Side-chain changes in a minibinder against a TlpA family disulfide reductase

The target was a bacterial protein disulfide reductase of the TlpA family, a group of thioredoxin-like proteins that exchange disulfides through a pair of cysteines.

Target sequence: MLLCAVLVSGWSGVSLAQPPVGGTLPEFTLSAPKDGGEKSYLGLSWLNRSFRIPELKAQVVIVEIFSMYCPYCQAEAPKVNQLYGMIEGNPVLKGKIKILGIGVGNSPYEVGVFKKKYNIPFPLFPDGDFRIHKLMGEVRTPYFIGVKIGSDGSHSVFYSKLGAFDSADSFLKSVIRLSGLQ

Starting binder, 93 residues: ESAEEYRKEFEEAGLKYIPAPSSSGSGLIAIKDDGTAVAPSPLLFPSASKDPEGREREIADFKASLKKALRSAGIKDFEIDTSNPYQFKVRLR

Co-folded model of the target and the binder:
């Protein structure tokens, strides 16, 4: 009786797992970007002071979990920029696939420094207290999550993997295939 | 990725640096605008051990290497806080 209740309470301390393929993102909000161009890119209006990733006006969202202090994330940045350029340069994909990054342990200032340093053209969001990192299963970096957003606002994870991808071209092909886009 | 390359890149962005270890034997500690210093944790890297005992060894080894790097840079009065396994804090004197 009381032991069963204690066992259920004992699960409250268990670490979360990374978002599995076929699953959903954990619940969290991000502050809307201050920059109007980034608001427009994400499909946010002046009414959106914050948002959840499944609320974005996109069919696919690619999420990079990174840290500015991680040399592997630094090395990956040009390749993710190339991926962004391939999407934005393709009239069929533009607006359908969006990219954002979450900087674990990074302040708003730190993600701004990283964005400028590596000429990152997509929005970056802080996670200065590691709160989102914990919700994401304390993943190592860089970690990539592909999210498909349905027209009804439902969402599912179709890609969830640690580490660098081989090339922007092969990764984009995988994103299109795994998400069922087009 | 050498410490020299990181130092130059981050100094252009306004961050101050001191030496830190890395898996390649080089690295930098960033000094934030509020005067706190942070070191990269090896536990965020793709090569990090999934085994709890392996992770504790990696933290201990990195902490020892960080102490050595700080002393070699002439920094004798510091504390290293590894209570956050993903971001170490260094308190400088």

The site lay around the target's Cys70, Pro71 and Tyr72, with Met68 and Tyr69 just before them. On one side was a helix bearing Tyr109, Glu110, Val113 and Lys117. On the other were Val104, Gly105, Phe130, His133 and the loop from Glu138 to Pro142. The starting binder met this surface with its first helix, several strands, a loop beginning at Leu44, and Tyr86 and Gln87 near its end.

All the structures and outcomes here were computed, and none was measured in an assay. A script chose the mutations, and each variant was built on and compared with the best design so far, the incumbent.

1. The first variant combined L28P and K50S, and predicted affinity rose. The binder's Lys50 had sat close to the target's Arg140, one positive charge beside another, whereas the neutral serine only grazed it. Position 28, in a binder strand, made no steady target contact as leucine or proline. Relief of repulsion was a plausible explanation, although the two mutations were not separated. Both were carried forward.

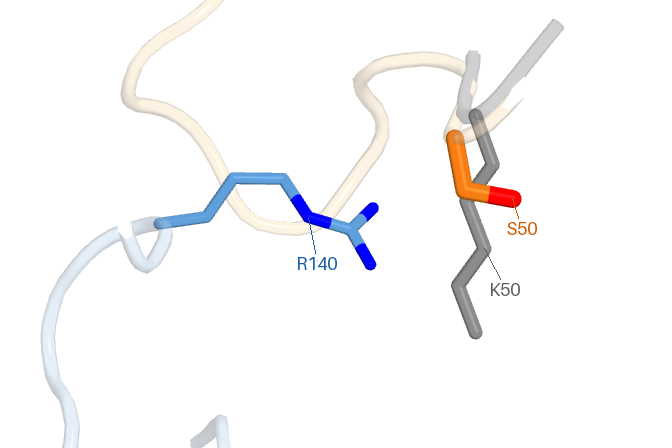
K50S is shown beside the target's Arg140, with the old side chain in gray, the new one in orange and target residues in blue. Each close-up shows one of several predicted models, with close polar atoms joined by dashes; the description keeps to bonds found in a majority of the models.

2. With F45D and Q87R together, predicted affinity fell steeply. In the incumbent, the binder's Phe45 lay against the target's Cys70, Pro71 and Tyr72, while its Gln87 hydrogen-bonded to the backbone of target Gly105 and rested on Phe130. The variant could not be placed reliably on the target, so its contacts could not be read. Either mutation, or both, might have been responsible, and neither was kept.

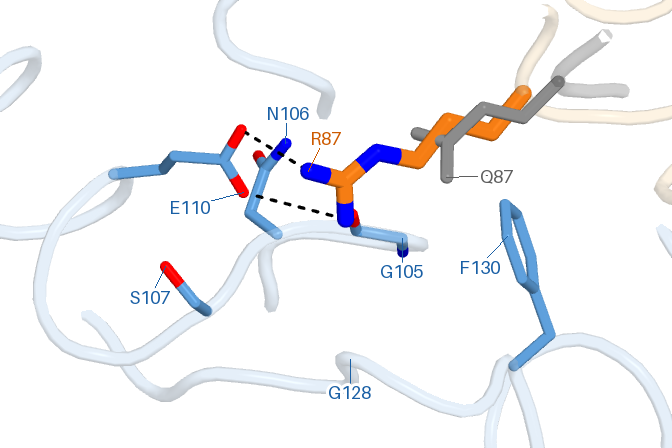
Q87R is shown with nearby target residues, including Gly105, Gly128 and Phe130.

3. F45D alone brought a large fall in predicted affinity. Of the target residues that the phenylalanine had covered, aspartate retained Tyr72 but lost Cys70 and Pro71, and the binder shifted. A short, charged side chain is costly to remove from water and offers little surface to a cysteine or a proline ring. This patch appeared to need a large nonpolar partner, and Phe45 stayed.

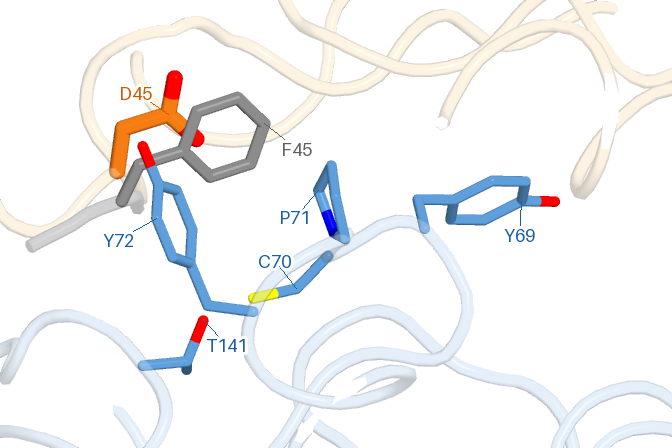
F45D is shown among the target's Tyr69, Cys70, Pro71, Tyr72 and Thr141.

4. Next came E9Y, F45K and Y86F, and predicted affinity dropped sharply. In the binder's first helix, Tyr9 reached beyond glutamate's partner, target Lys117, to touch Gln74, Tyr118 and Met68, whose backbone it hydrogen-bonded. Binder Lys45, however, lost the target's Cys70 and Pro71, and Phe86 kept its packing but lacked the hydroxyl that had bonded to target Glu138. The pose moved, and binder Leu44 lost its packing on target Val104 and its backbone pairing with Thr141. Removing the ring at position 45 was a likely contributor, given the previous variant, but the blame could not be apportioned. The incumbent stood.

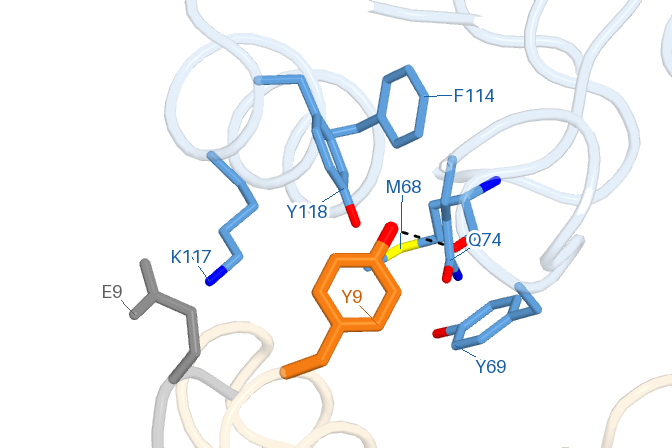
E9Y is shown near the target's Met68, Gln74, Lys117 and Tyr118, with the old binder laid onto the new pose.

5. D33E lowered predicted affinity. The binder's Asp33, in a loop, had rested against the target's Tyr109, and the glutamate hardly reached that ring. The pose shifted, and binder Pro46 lost contact with target Thr141. Since the charge was unchanged, the extra length probably fitted the loop less well. Aspartate was retained.

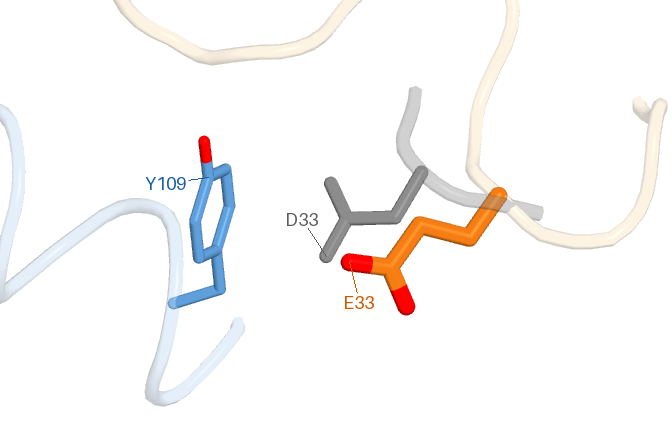
D33E is shown next to the target's Tyr109.

6. Three mutations in the first helix, E5D, F10I and A13I, sent predicted affinity far down. Before the change, binder Glu5 had brushed target Lys117, Phe10 had leaned on Met68, and Ala13 had fitted against Tyr109 and Val113, with a backbone hydrogen bond to Tyr109. No dependable pose emerged afterward. Isoleucine branches close to the backbone, so it might have crowded the alanine's space or replaced the flat ring poorly, but these were only guesses. All three were dropped.

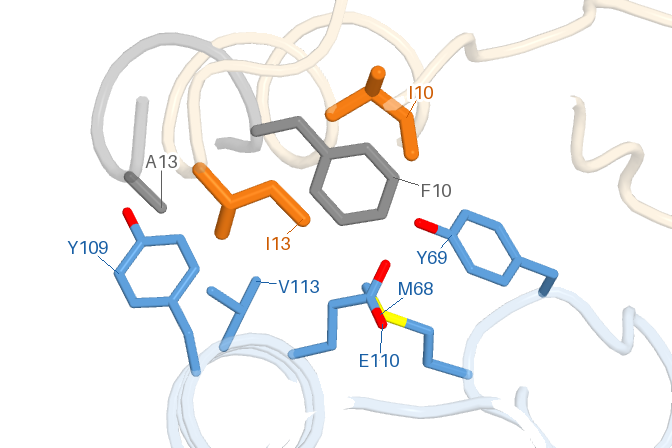
A13I and F10I are shown near the target's Met68, Tyr69, Tyr109 and Val113, with the variant laid onto the earlier design's pose.

7. When Q87R was made alone, predicted affinity fell by a wide margin. The arginine, in a binder strand, preserved glutamine's hydrogen bond to the backbone of target Gly105 and its packing on Phe130, and it added a bond to the backbone of Gly128. These contacts did not explain the loss, a reminder that an added hydrogen bond does not guarantee a gain. Gln87 remained.

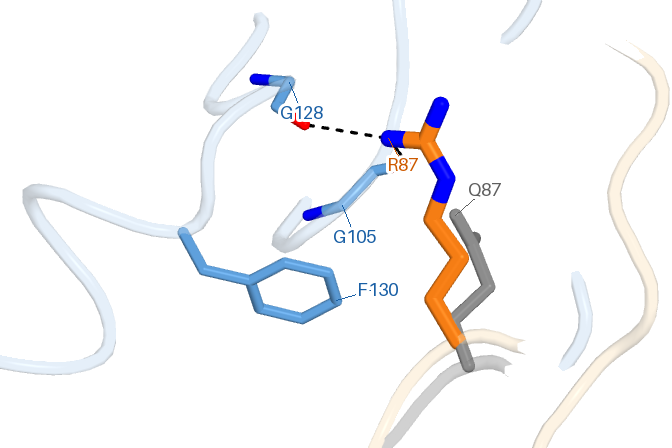
Q87R is shown with the target's Gly105, Gly128 and Phe130.

8. The combination of P46A, S49P and K63E raised predicted affinity. Binder Pro46 had packed against the target's Tyr72, Thr141 and Leu162. Alanine kept the Leu162 contact and a backbone bond to Arg140, and it formed a new backbone-to-backbone hydrogen bond with Thr141. Unlike proline, alanine has an amide hydrogen to donate, which may have improved the pairing of the two loops. Binder Pro49 skimmed target Arg140, and position 63, in the second helix, stayed clear of the target. Farther away, binder Glu5 engaged target Lys117 and Tyr118, while Phe10 lost Met68. No mutation could be credited alone, and all three entered the incumbent.

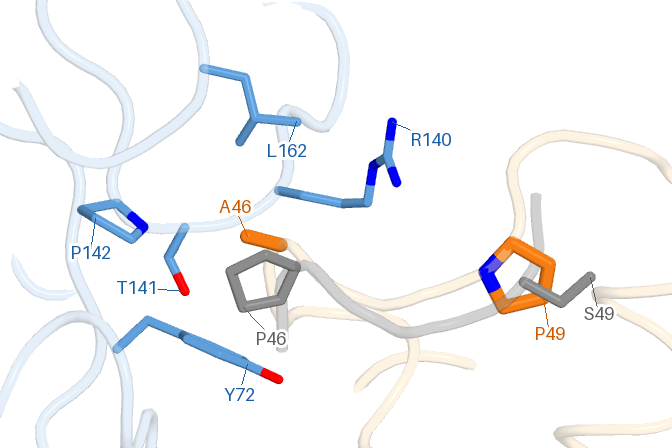
P46A and S49P are shown with the target's Tyr72, Arg140, Thr141, Pro142 and Leu162.

9. Predicted affinity rose with A37G. Neither residue at this position in a binder strand made steady contact with the target. The differences appeared in the first helix, where Phe10 gained packing on the target's Tyr109 and Glu110, while Glu5 lost a backbone bond to target Lys117 and Glu9 lost a salt bridge to it. Removing the methyl group may have let the helix settle differently, though the link was indirect. Gly37 was adopted.

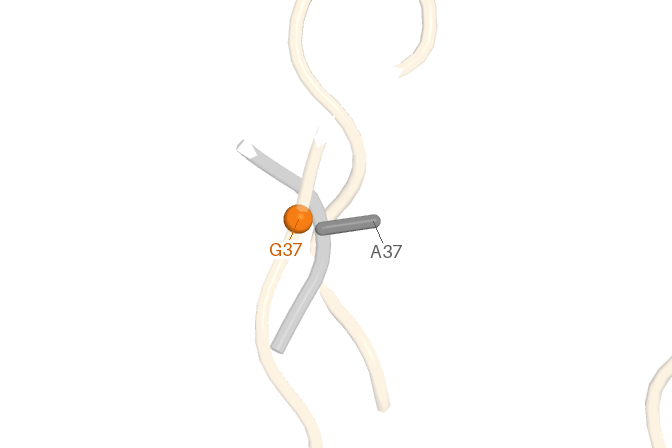
A37G is shown with no target residue close enough to be drawn.

10. E5K and F10A together produced a steep fall in predicted affinity. Binder Glu5 had lain against target Lys117 and hydrogen-bonded to Tyr118, and Phe10 now spanned Met68, Tyr69, Tyr109 and Glu110. Neither replacement held a steady contact, and the neighboring binder Tyr6 lost its bonds to the target's Met68 and Gln74 and its packing on Val113. A lysine facing a lysine and a methyl replacing a ring could each have loosened the helix. The variant was set aside.

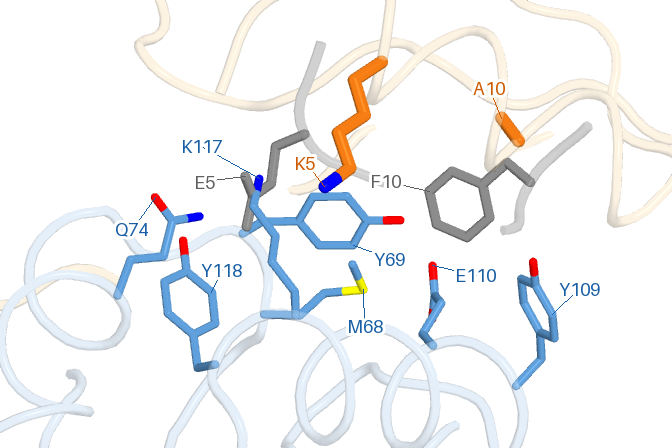
F10A and E5K are shown with target residues including Met68, Tyr69, Tyr109, Lys117 and Tyr118.

11. S26A left predicted affinity essentially unchanged. This binder strand position had no steady target contact with or without its hydroxyl. Elsewhere, binder Phe10 lost the target's Tyr109 and Glu110, and Leu44 lost Phe130, which suggested that these particular contacts could come and go at little cost. The incumbent kept its serine.

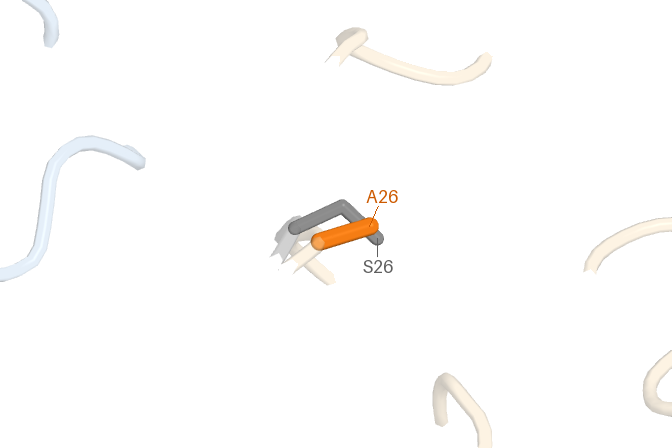
S26A is shown, with no target residue near enough to appear.

12. Q87R was tried on the updated incumbent, and predicted affinity held about level. As before, arginine bonded to the backbones of the target's Gly105 and Gly128 and lay on Phe130. Binder Glu9 also regained its salt bridge to target Lys117. The same local contacts had accompanied a large loss in variant 7, so the effect seemed to depend on the rest of the binder, for reasons that were unclear. With no gain on either occasion, glutamine stayed.

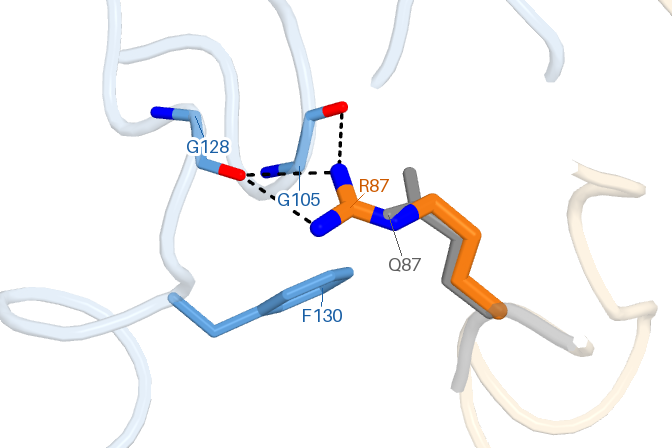
Q87R is shown on the updated binder beside the target's Gly105, Gly128 and Phe130.

13. For E9F, F10V and A48Y, the fall in predicted affinity was large. Binder Phe9 still touched target Val113 but lacked the backbone bond to Tyr109 seen with glutamate. Val10 held none of the phenylalanine's contacts, and binder Glu5 and Tyr6 lost hydrogen bonds to the target's Tyr118 and Met68, respectively. In the loop, binder Tyr48 simply kept alanine's backbone bond to target Arg140. The damage thus seemed to center on the helix. Every variant that had shrunk Phe10 had fared badly, though always with other mutations present. None of these three was kept.

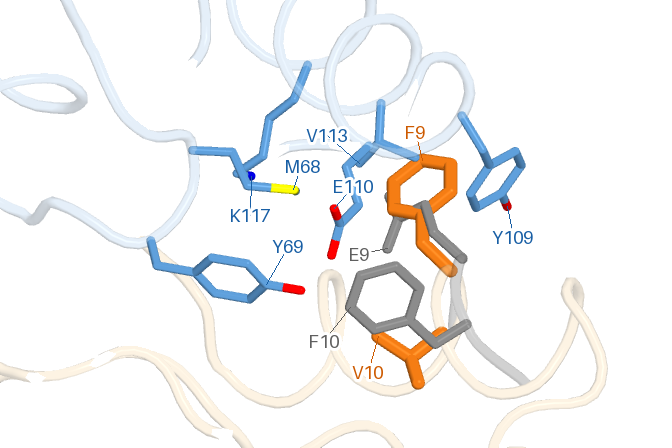
E9F and F10V are shown with target residues including Met68, Tyr69, Tyr109, Val113 and Lys117.

14. Predicted affinity fell heavily with A13T, L44I and F45L. Binder Thr13 touched target Tyr109, as alanine had. Ile44 preserved the backbone bonds to target Thr141 and the contacts with Val104 and His133, but it no longer packed on Phe130 or Thr141. Leu45 reached the target's Cys70 and Tyr72 while missing Tyr69 and Pro71, and the binder's first helix shed contacts too. Although the mutations were not separated, the result suggested that shape mattered in this loop as well as nonpolar character. The incumbent was unchanged.

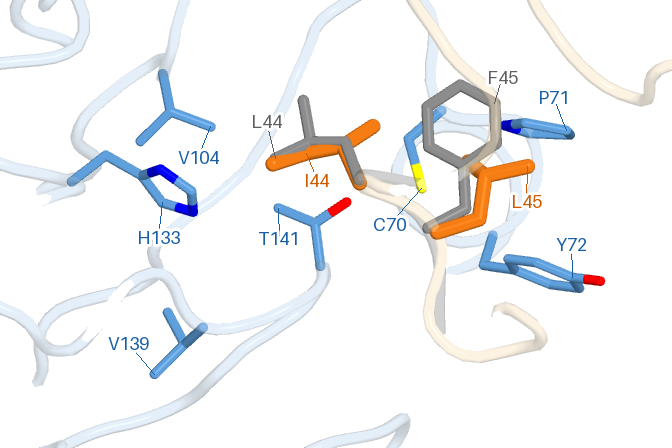
L44I and F45L are shown with target residues including Cys70, Pro71, Tyr72, Val104, His133 and Thr141.

15. G27M and A30L, both in the binder's second strand, gave a rise in predicted affinity. Met27 only brushed the target's Tyr69, as glycine had. Leu30 lightly touched target Tyr69 and Glu110, where alanine by then had no steady contact, and binder Leu44 lost target Phe130. Such faint contacts hardly accounted for the gain, although the larger nonpolar side chains might have supported the binder's own packing. Both were carried forward.

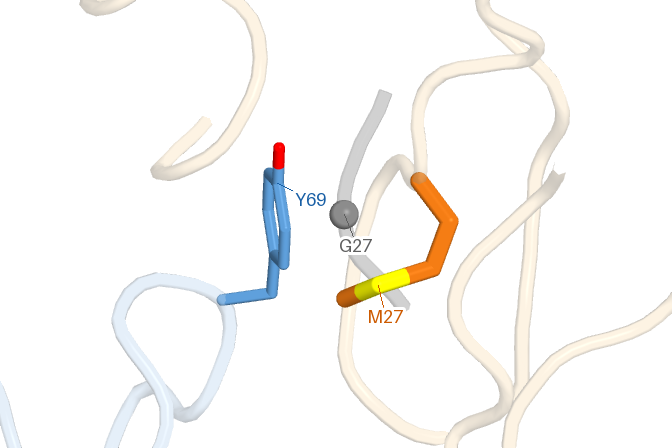
G27M is shown near the target's Tyr69.

16. With P40L and L44H, predicted affinity fell. Leu40, in a binder strand, kept proline's contact with target Tyr69 and extended to Gly105 and Phe130. Binder His44 retained the Val104 contact and the backbone bonds to Thr141, hydrogen-bonded to target Ser67 and touched Phe130, but gave up packing on His133 and Thr141. Meanwhile binder Phe45 lost target Tyr72, and Phe10 lost Met68 and Glu110. The new contacts may have come at the expense of the established fit, though neither mutation was tested alone. Both were discarded.

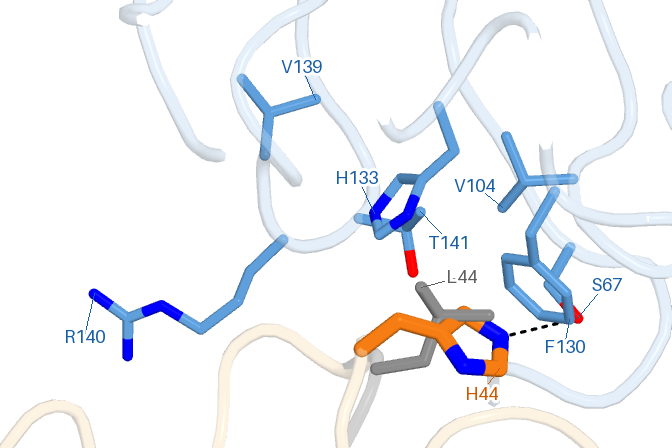
L44H is shown with target residues including Ser67, Val104, Phe130, His133 and Thr141.

The best design overall was variant 15, which carried G27M, L28P, A30L, A37G, P46A, S49P, K50S and K63E. Its predicted affinity was far above that of the starting binder, and its interface was modelled with confidence.

Final sequence: ESAEEYRKEFEEAGLKYIPAPSSSGSMPILIKDDGTGVAPSPLLFASAPSDPEGREREIADFEASLKKALRSAGIKDFEIDTSNPYQFKVRLR

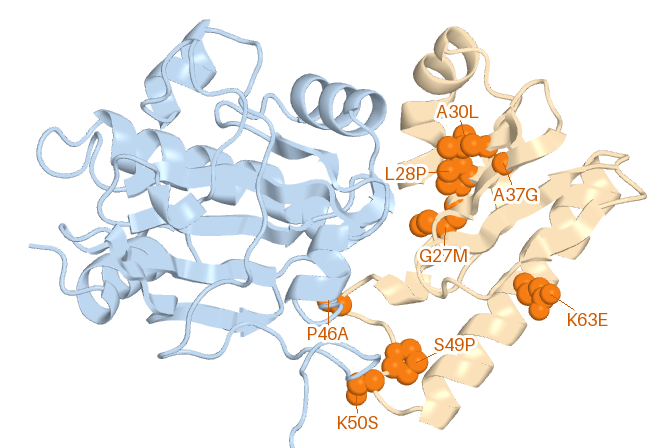
The whole final complex is shown with the target in pale blue, the binder in pale orange and the side chains that differ from the start as orange spheres.

The predictions favored a binder anchored by its loop at positions 44 to 48. They favored phenylalanine at 45 to cover the target's Tyr69 through Tyr72, and leucine at 44 against Val104, His133 and Thr141. The loop's backbone bonded to the target's Arg140 and Thr141, a pairing that appeared to suit alanine at 46, with a neutral residue at 50.

In the first helix, the favored designs had aromatic Tyr6 and Phe10 over the target's Met68 and Tyr69, a small Ala13 against Tyr109, and acidic Glu5 near Lys117 and Tyr118. Binder Pro28 and Pro40 also lay on target Tyr69. At the far side, binder Tyr86 and Gln87 combined packing on target Phe130 with hydrogen bonds to Glu138 and Gly105, respectively.

The clearest things to avoid, by these predictions, were a charge in place of Phe45 and a longer acid at 33, while arginine at 87 offered no benefit. Evidence from combined mutations also argued against shrinking Phe10, reshaping Leu44, or placing lysine opposite the target's Lys117 or Arg140. Overall, the predictions favored preserving the aromatic anchors and backbone pairing while adjusting the residues around them.